# A minibinder against 2-C-methyl-D-erythritol 4-phosphate cytidylyltransferase

The target is 2-C-methyl-D-erythritol 4-phosphate cytidylyltransferase from Gammaproteobacteria, an enzyme of the non-mevalonate route to isoprenoids.

Target sequence: MINGRQGGILAMPVKDTMKRAVSGEQSIAHTVERNELWHALTPQMFPLELLNDCMTRAIDEGVALTDEASALEHCGFHPLLVAGRSDNIKVTRPEDLALATFYLTQPFLPTNK

Starting binder, 69 residues: GPRRYRVRIRYSDGEEVDLLLVLDPSDAEQVLIFDGVRAILRPRPDGTLELVAAEAEDPNRPVTIVIDN

Computed backbone of the complex, before any changes:
Amino acid sequence: MINGRQGGILAMPVKDTMKRAVSGEQSIAHTVERNELWHALTPQMFPLELLNDCMTRAIDEGVALTDEASALEHCGFHPLLVAGRSDNIKVTRPEDLALATFYLTQPFLPTNK
Amino acid sequence: GPRRYRVRIRYSDGEEVDLLLVLDPSDAEQVLIFDGVRAILRPRPDGTLELVAAEAEDPNRPVTIVIDN
């Protein structure tokens, strides 16, 4: 239903095995399923009017937000995940450039549905 | 950490797009492609974002980009 007209972030799928620790301990509680998990990266891009509306609504509802995307998520929007390169080694080189591409072909129009 | 920039893109037909851009100031130059516009953006150590170059893919539809620093 909701798609890419709601902003987007550069991201990479999680490839590592992820473990949740026992609370307060350095021991394994369980493995976290990594299907559909992504690392959030920069750049990120959001239509400013939509973001402001979502931030206002979240503040009015007393929700603590961690980032801009979470404000849209709180309001039922789903910003895009734009696949980027896994670049642990490449990010350490000065000659490497990050490239992010977002295509918004239409102005955002508020819809009731 | 990441910083937030308001970026306005004005197309020659009078349409304007108002965006929030989130970039890390330690990043190298970024090439941003957005709706027929290609821009080279350079984060600076003082936290400002520099527009190095911008061009429209269609040369008959020039654009103006304004970054709020």

The site centers on an exposed strand edge. Strand 2 of the starting binder runs along it, with binder D18, L20 and V22 making backbone hydrogen bonds to target L48, F46 and Q44, respectively. Binder strand 1 reaches target L48 and E68, while strand 3 lies against target M45, L99, T101 and L104.

Every structure and binding effect described here is computed, and none has been measured. All mutations are in the binder, and each mutant is built on and compared with the best design so far, the incumbent.

## The side chains around target M45

Compared with the incumbent, the binder carrying L21→S/L32→F shows a loss of predicted affinity. Both leucines, on strands 2 and 3, originally rest against target M45. The mutant cannot be placed with confidence, so its contacts are unknown. A small polar serine could leave the methionine uncovered, or phenylalanine could crowd it, but the two effects cannot be separated.

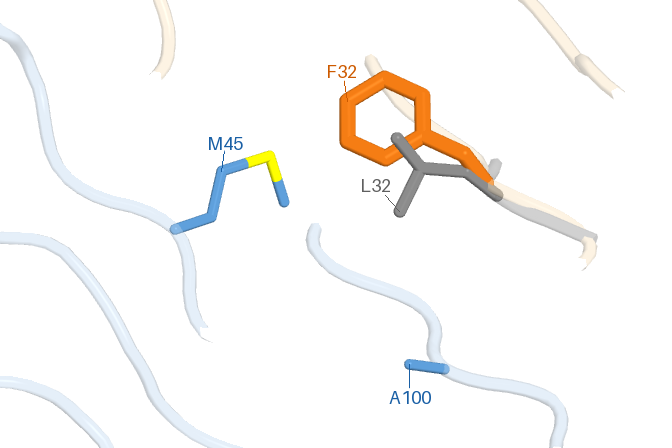
L32→F near target M45 and A100, with the mutant laid onto the earlier pose, the old side chain in gray, the new one in orange and target residues in blue. Only one of the repeated predictions is pictured each time, with dashes for its possible hydrogen bonds; a bond that most other predictions lack is treated as absent in the text.

Consider F34→V, on strand 3. Predicted affinity is about level with the incumbent's. The phenylalanine touches target M45 and L104, whereas the shorter valine finds no consistent partner. Binder Q30 picks up target P43, which may offset the loss. F34 stays.

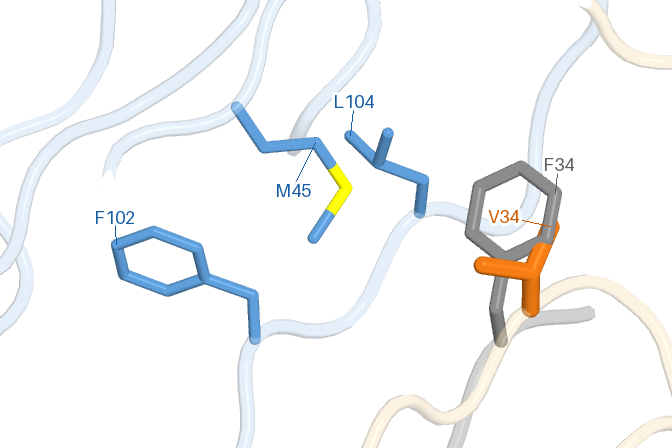
F34→V with target M45, F102 and L104.

In the model, L21→V seems inconsequential for binding. Leucine lies against target M45, while valine, one carbon shorter, only grazes Q44 and M45 as the binder moves. Close packing at position 21 appears dispensable in this setting, though the incumbent keeps its leucine.

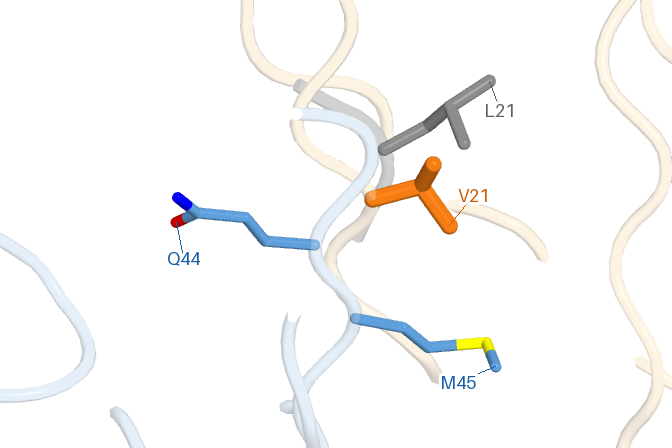
L21→V beside target Q44 and M45.

The predicted affinity conferred by R6→K/L19→T roughly equals the incumbent's. On strand 1, lysine leans on target L48 as arginine did, probably through the aliphatic stem they share. On strand 2, threonine preserves leucine's contact with target M45, and binder L32 additionally reaches target P43. Neither mutation is kept.

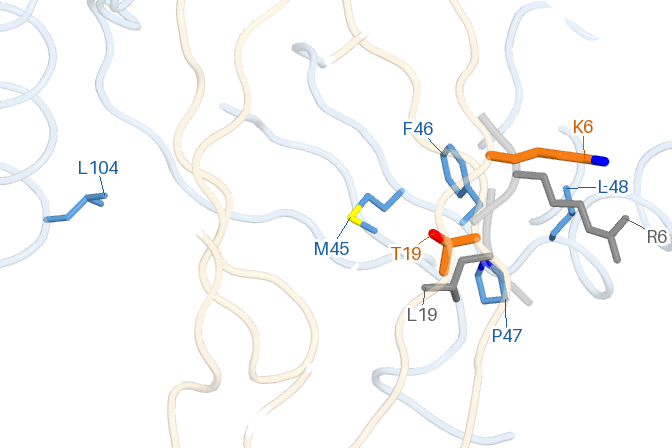
R6→K/L19→T with target M45, F46, P47, L48 and L104.

## The face of strand 3

For F34→W, the prediction is an improvement on the incumbent. The binder settles into an adjusted position, where tryptophan retains target M45 and exchanges L104 for P47. The broad indole plausibly covers more of this nonpolar patch, and proline rings are good partners for aromatics. This mutant becomes the incumbent.

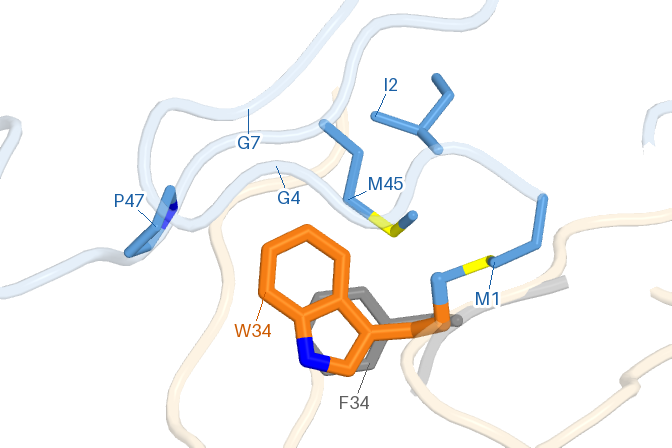
F34→W with target M1, I2, G4, G7, M45 and P47, the old binder laid onto the new pose.

Introducing Q30→H leaves predicted affinity about where it is. Histidine meets target P43 just as glutamine does, so the ring gains no new partner. The binder moves, giving up the contact between its L20 and target L48 and the hydrogen bond from its D27 to target T42, at no evident net cost. Q30 stays.

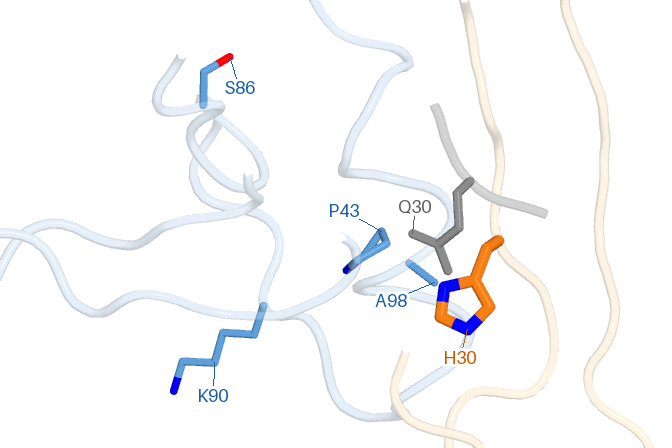
Q30→H with target P43, S86, K90 and A98.

Against the incumbent, the binder carrying I33→R loses predicted affinity. Isoleucine only brushes target M45, and arginine does little more, skimming M45, T101 and F102. The binder repositions and its W34 reaches target L104. These contacts do not explain the loss, although a charge with no acidic partner may be costly here. The mutation is dropped.

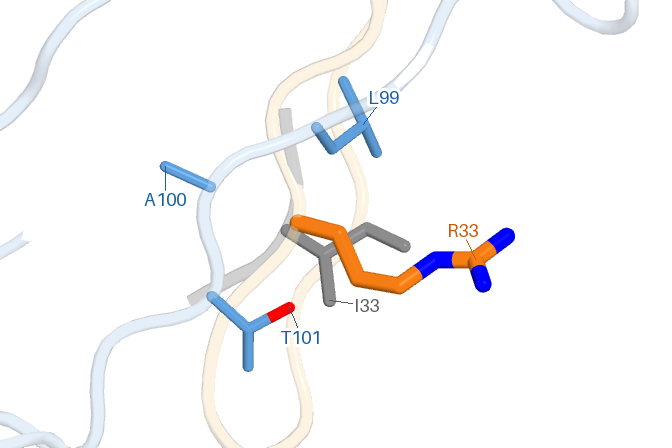
I33→R with target L99, A100 and T101, the old binder laid onto the new pose.

## Strand 2 along the target's edge

Consider L19→K/R38→E. Predicted affinity falls far below the incumbent's. Lysine still lies against target M45, but on strand 4 glutamate loses arginine's contact with target L99. In the altered pose, binder V22 takes over target E68 from binder L20, and binder W34 leaves target P47. A charge beside the nonpolar M45 may be unwelcome, though the charge reversal at 38 could equally be responsible. Neither is kept.

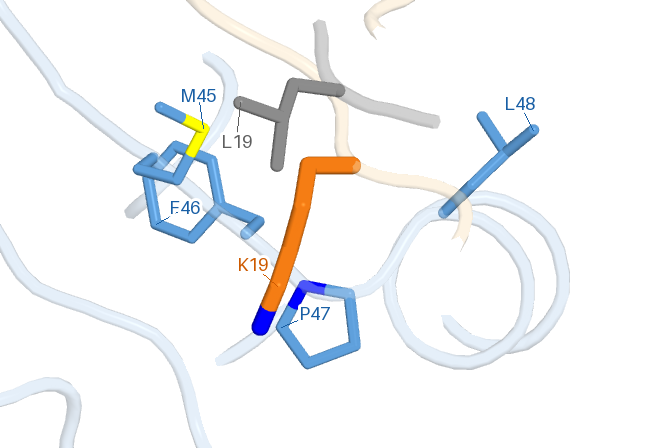
L19→K with target M45, F46, P47 and L48.

Placed in the incumbent, L19→Y seems favorable to predicted binding. Leucine touches only target M45, whereas tyrosine spans M45, F46 and P47. As the binder adjusts, its W34 cedes target P47 and its L20 leaves target L48. The ring's wider coverage probably outweighs these losses, and would explain why threonine, confined to M45, brought no gain in its double mutant. Y19 joins W34 in the new incumbent.

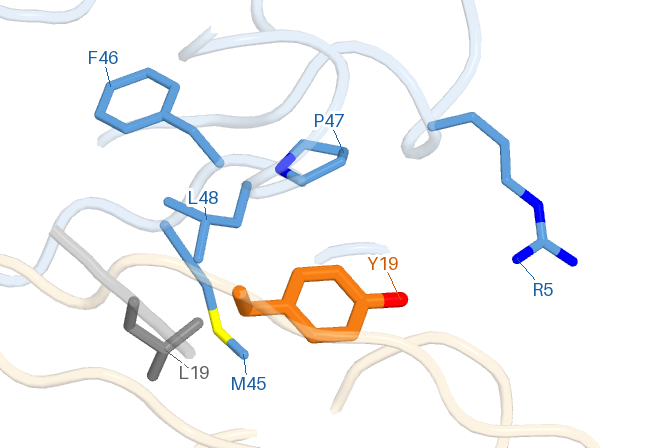
L19→Y with target R5, M45, F46, P47 and L48.

The predicted affinity conferred by Y19→F/V22→A trails the incumbent's. The binder docks in a different way: phenylalanine meets target P43 instead of M45, F46 and P47, and alanine meets target M1, without the backbone hydrogen bond that valine made to Q44. Alanine has the same backbone groups, so the lost bond presumably reflects the new placement. The cause could be the missing hydroxyl, the loss of strand-favoring valine, or both. Y19 and V22 stay.

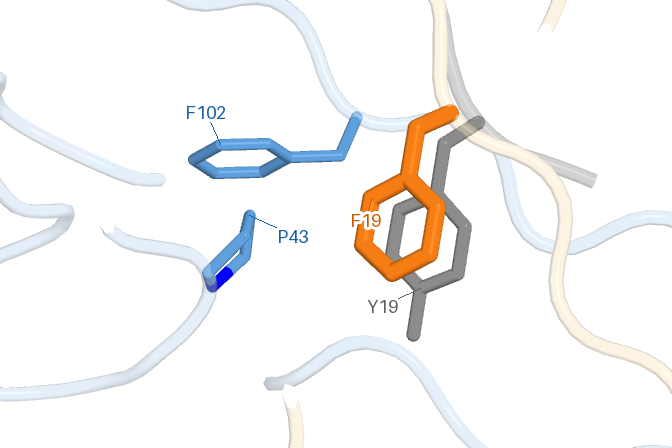
Y19→F with target P43 and F102, the old binder laid onto the new pose.

For L21→F, the prediction is essentially no change from the incumbent. Leucine at this stage only skims target P43 and Q44, while phenylalanine reaches M45. Binder Q30 gains target P43 and binder P2 loses target T42. This pose seems to have room for the ring without profiting from it, and L21 stays.

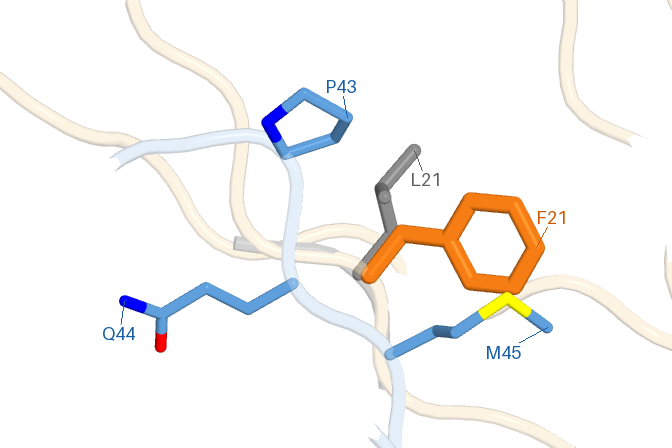
L21→F beside target P43, Q44 and M45.

## Strand 3 and the loop before it

Introducing W34→F keeps predicted affinity about the same. Either ring touches target M45, although the binder moves and its L23 leaves target P43. Tryptophan's earlier advantage may have come from target P47, which binder Y19 now covers, so the value of one large side chain appears to depend on its neighbors. The incumbent retains W34.

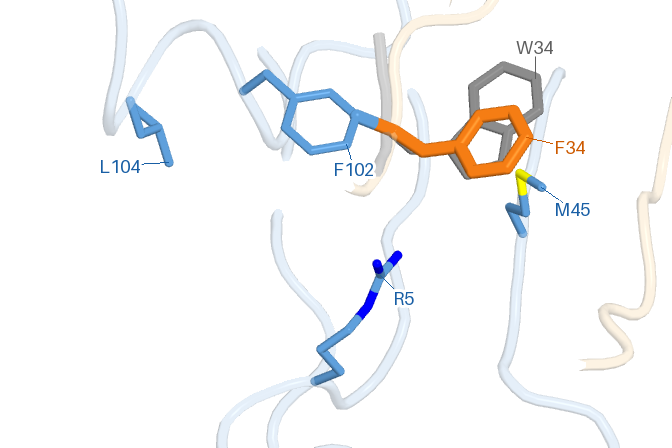
W34→F with target R5, M45, F102 and L104.

Compared with the incumbent, the binder carrying D27→N/V31→P gains predicted affinity. In the loop, aspartate's faint contact with target T42 gives way to an equally faint one between asparagine and target N88. On strand 3, valine only skirts target A100, T101 and F102, whereas proline sits against Y103.

The binder also reseats: its D24 forms a backbone hydrogen bond to target T42, its W34 reaches target G7 and G8, and its P2 leaves T42. Proline against an aromatic ring is an attractive explanation, but removing the loop's charge may matter too, and neither mutation is tested alone. Both are carried forward.

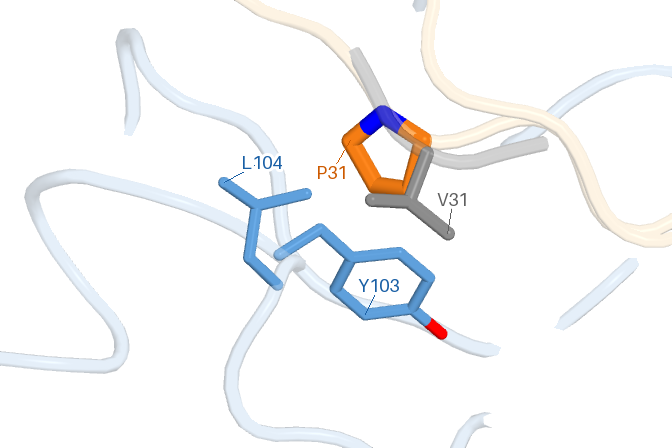
V31→P with target Y103 and L104, the old binder laid onto the new pose.

## Strands 1 and 4

Consider R10→E, on strand 1. Predicted affinity is lowered relative to the incumbent. Neither side chain holds a lasting contact with the target, yet the binder moves. Direct contacts offer no explanation, and the charge reversal may act through the binder's fold or longer-range electrostatics. R10 stays.

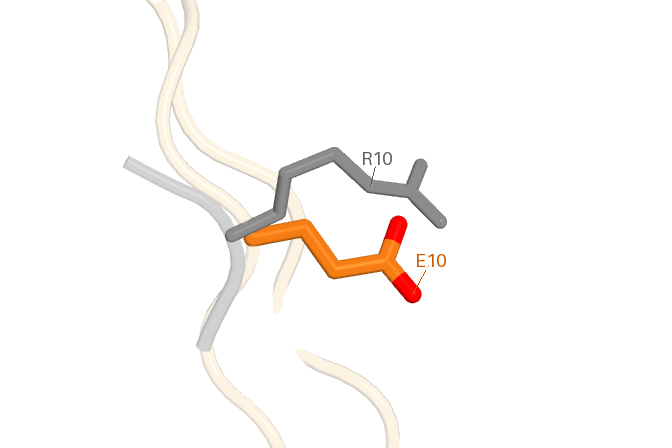
R10→E, with the old binder laid onto the new pose and no target residue near enough to draw.

In the model, Y11→F/I40→V seems unfavorable to binding. Tyrosine on strand 1 lies against target R5 and isoleucine on strand 4 against target L104, and neither replacement holds its partner. As the binder moves, its L32 also leaves target M45 and its W34 leaves target G7 and G8. Two small trims thus appear to loosen a wide area, and the mutant is set aside.

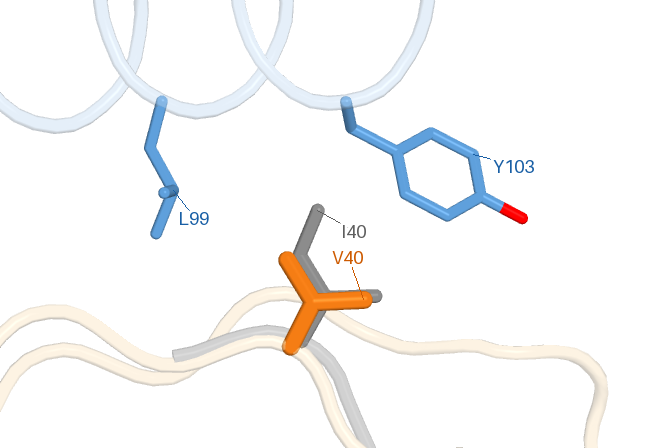
I40→V with target L99 and Y103, the old binder laid onto the new pose.

The predicted affinity conferred by Y11→F alone trails the incumbent's by a wide margin. The contact with target R5 again disappears, and in the altered pose binder I40 loses target L104 despite being unchanged. Only a hydroxyl is removed, which suggests that it helps seat the ring by the arginine, though no hydrogen bond is identified. This mutation is enough to account for the previous loss, so I40→V cannot be assigned blame. Y11 stays.

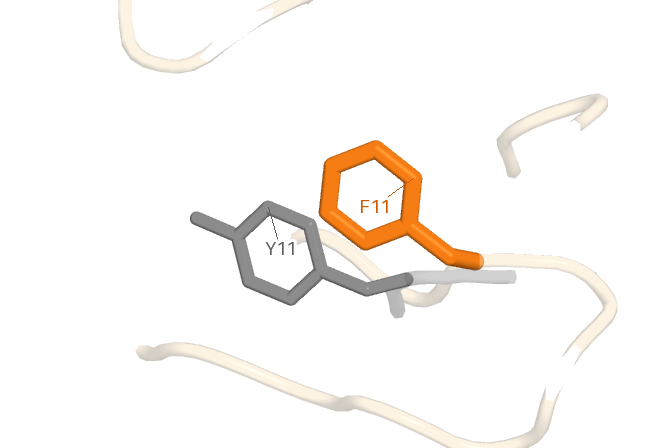
Y11→F, with the old binder laid onto the new pose and no target residue near enough to draw.

## Strand 2 and the loop after it

For V17→A/N27→Q, the prediction is a large regression from the incumbent. Alanine loses valine's light touch on target P47. The longer glutamine hydrogen-bonds to target T42, where asparagine only brushed N88, and binder W34 slips off target G8 as the binder moves. The new bond might pull the loop out of place, or alanine might weaken strand 2. Either way, an added hydrogen bond does not guarantee a gain, and both mutations are dropped.

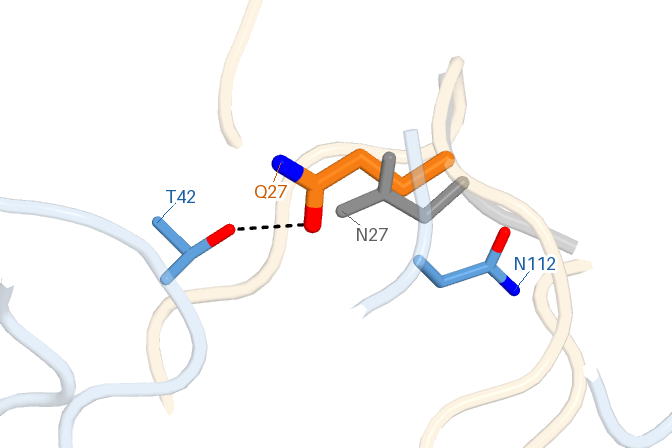
N27→Q with target T42 and N112, the old binder laid onto the new pose.

Introducing L21→F into the present incumbent sharply lowers predicted affinity. Leucine now rests against target M45, as does its replacement. Binder P31 gains target L104, but binder L32 loses target M45 and binder D24 loses its backbone hydrogen bond to target T42. The same mutation was neutral before D27→N/V31→P. The reseated interface probably has less spare room, so the ring displaces a neighbor from a methionine that is already covered. L21 stays.

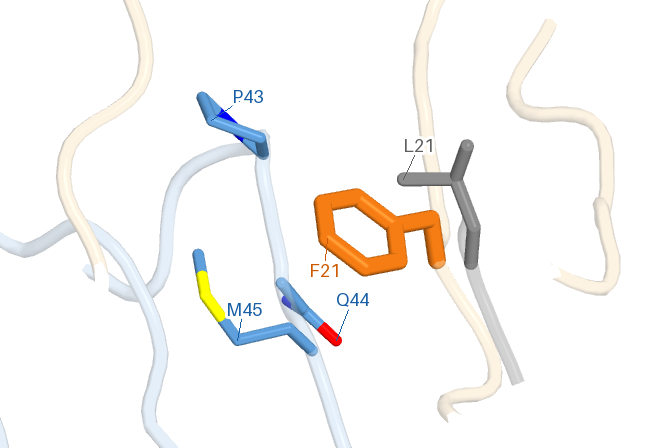
L21→F in the binder carrying N27 and P31, beside target P43, Q44 and M45.

## The whole interface

The best design carries L19→Y/D27→N/V31→P/F34→W. It is predicted to bind far better than the starting binder, and its interface is modelled with confidence.

Final sequence: GPRRYRVRIRYSDGEEVDYLLVLDPSNAEQPLIWDGVRAILRPRPDGTLELVAAEAEDPNRPVTIVIDN

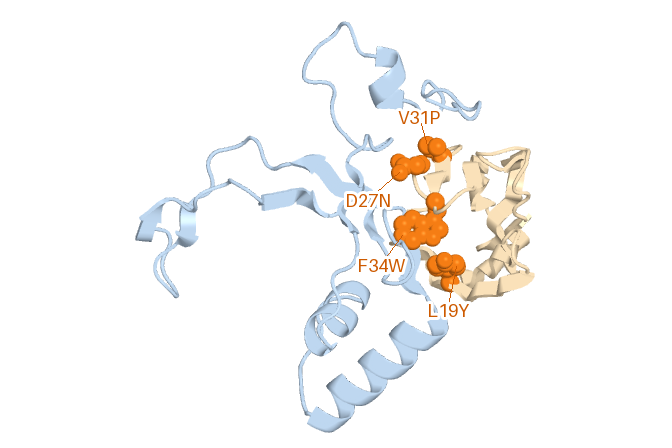
The final complex, with the target in pale blue, the binder in pale orange and the side chains that differ from the start as orange spheres.

The predictions favor a binder that pairs with the target's strand edge, using the backbones of binder residues 18, 20, 22 and 24 against target L48, F46, Q44 and T42. Over that pairing they favor nonpolar cover: tyrosine at binder 19 across target M45, F46 and P47, leucines at 21 and 32 around M45, and a large aromatic at 34. Tryptophan there also reaches target G4, G7 and G8, although phenylalanine did about as well when tested alongside Y19.

At the rim, the favored design sets binder Y11, hydroxyl included, against target R5, and binder P31, introduced together with N27, against target Y103. Binder I40 meets target L104, and binder R38 and E55 meet target F108. Salt bridges join binder R4 to target E68, and binder E15 and D35 to target R5, though none is tested by mutation.

The predictions disfavor phenylalanine at binder 11, glutamate at 10, arginine at 33, and extra bulk at 21 once target M45 is closely surrounded. They also disfavor the pairs L21→S/L32→F, L19→K/R38→E, Y19→F/V22→A and V17→A/N27→Q, without showing which member is responsible. Because the binder moves so readily, a mutation predicted to be harmless in one incumbent needs checking again in the next.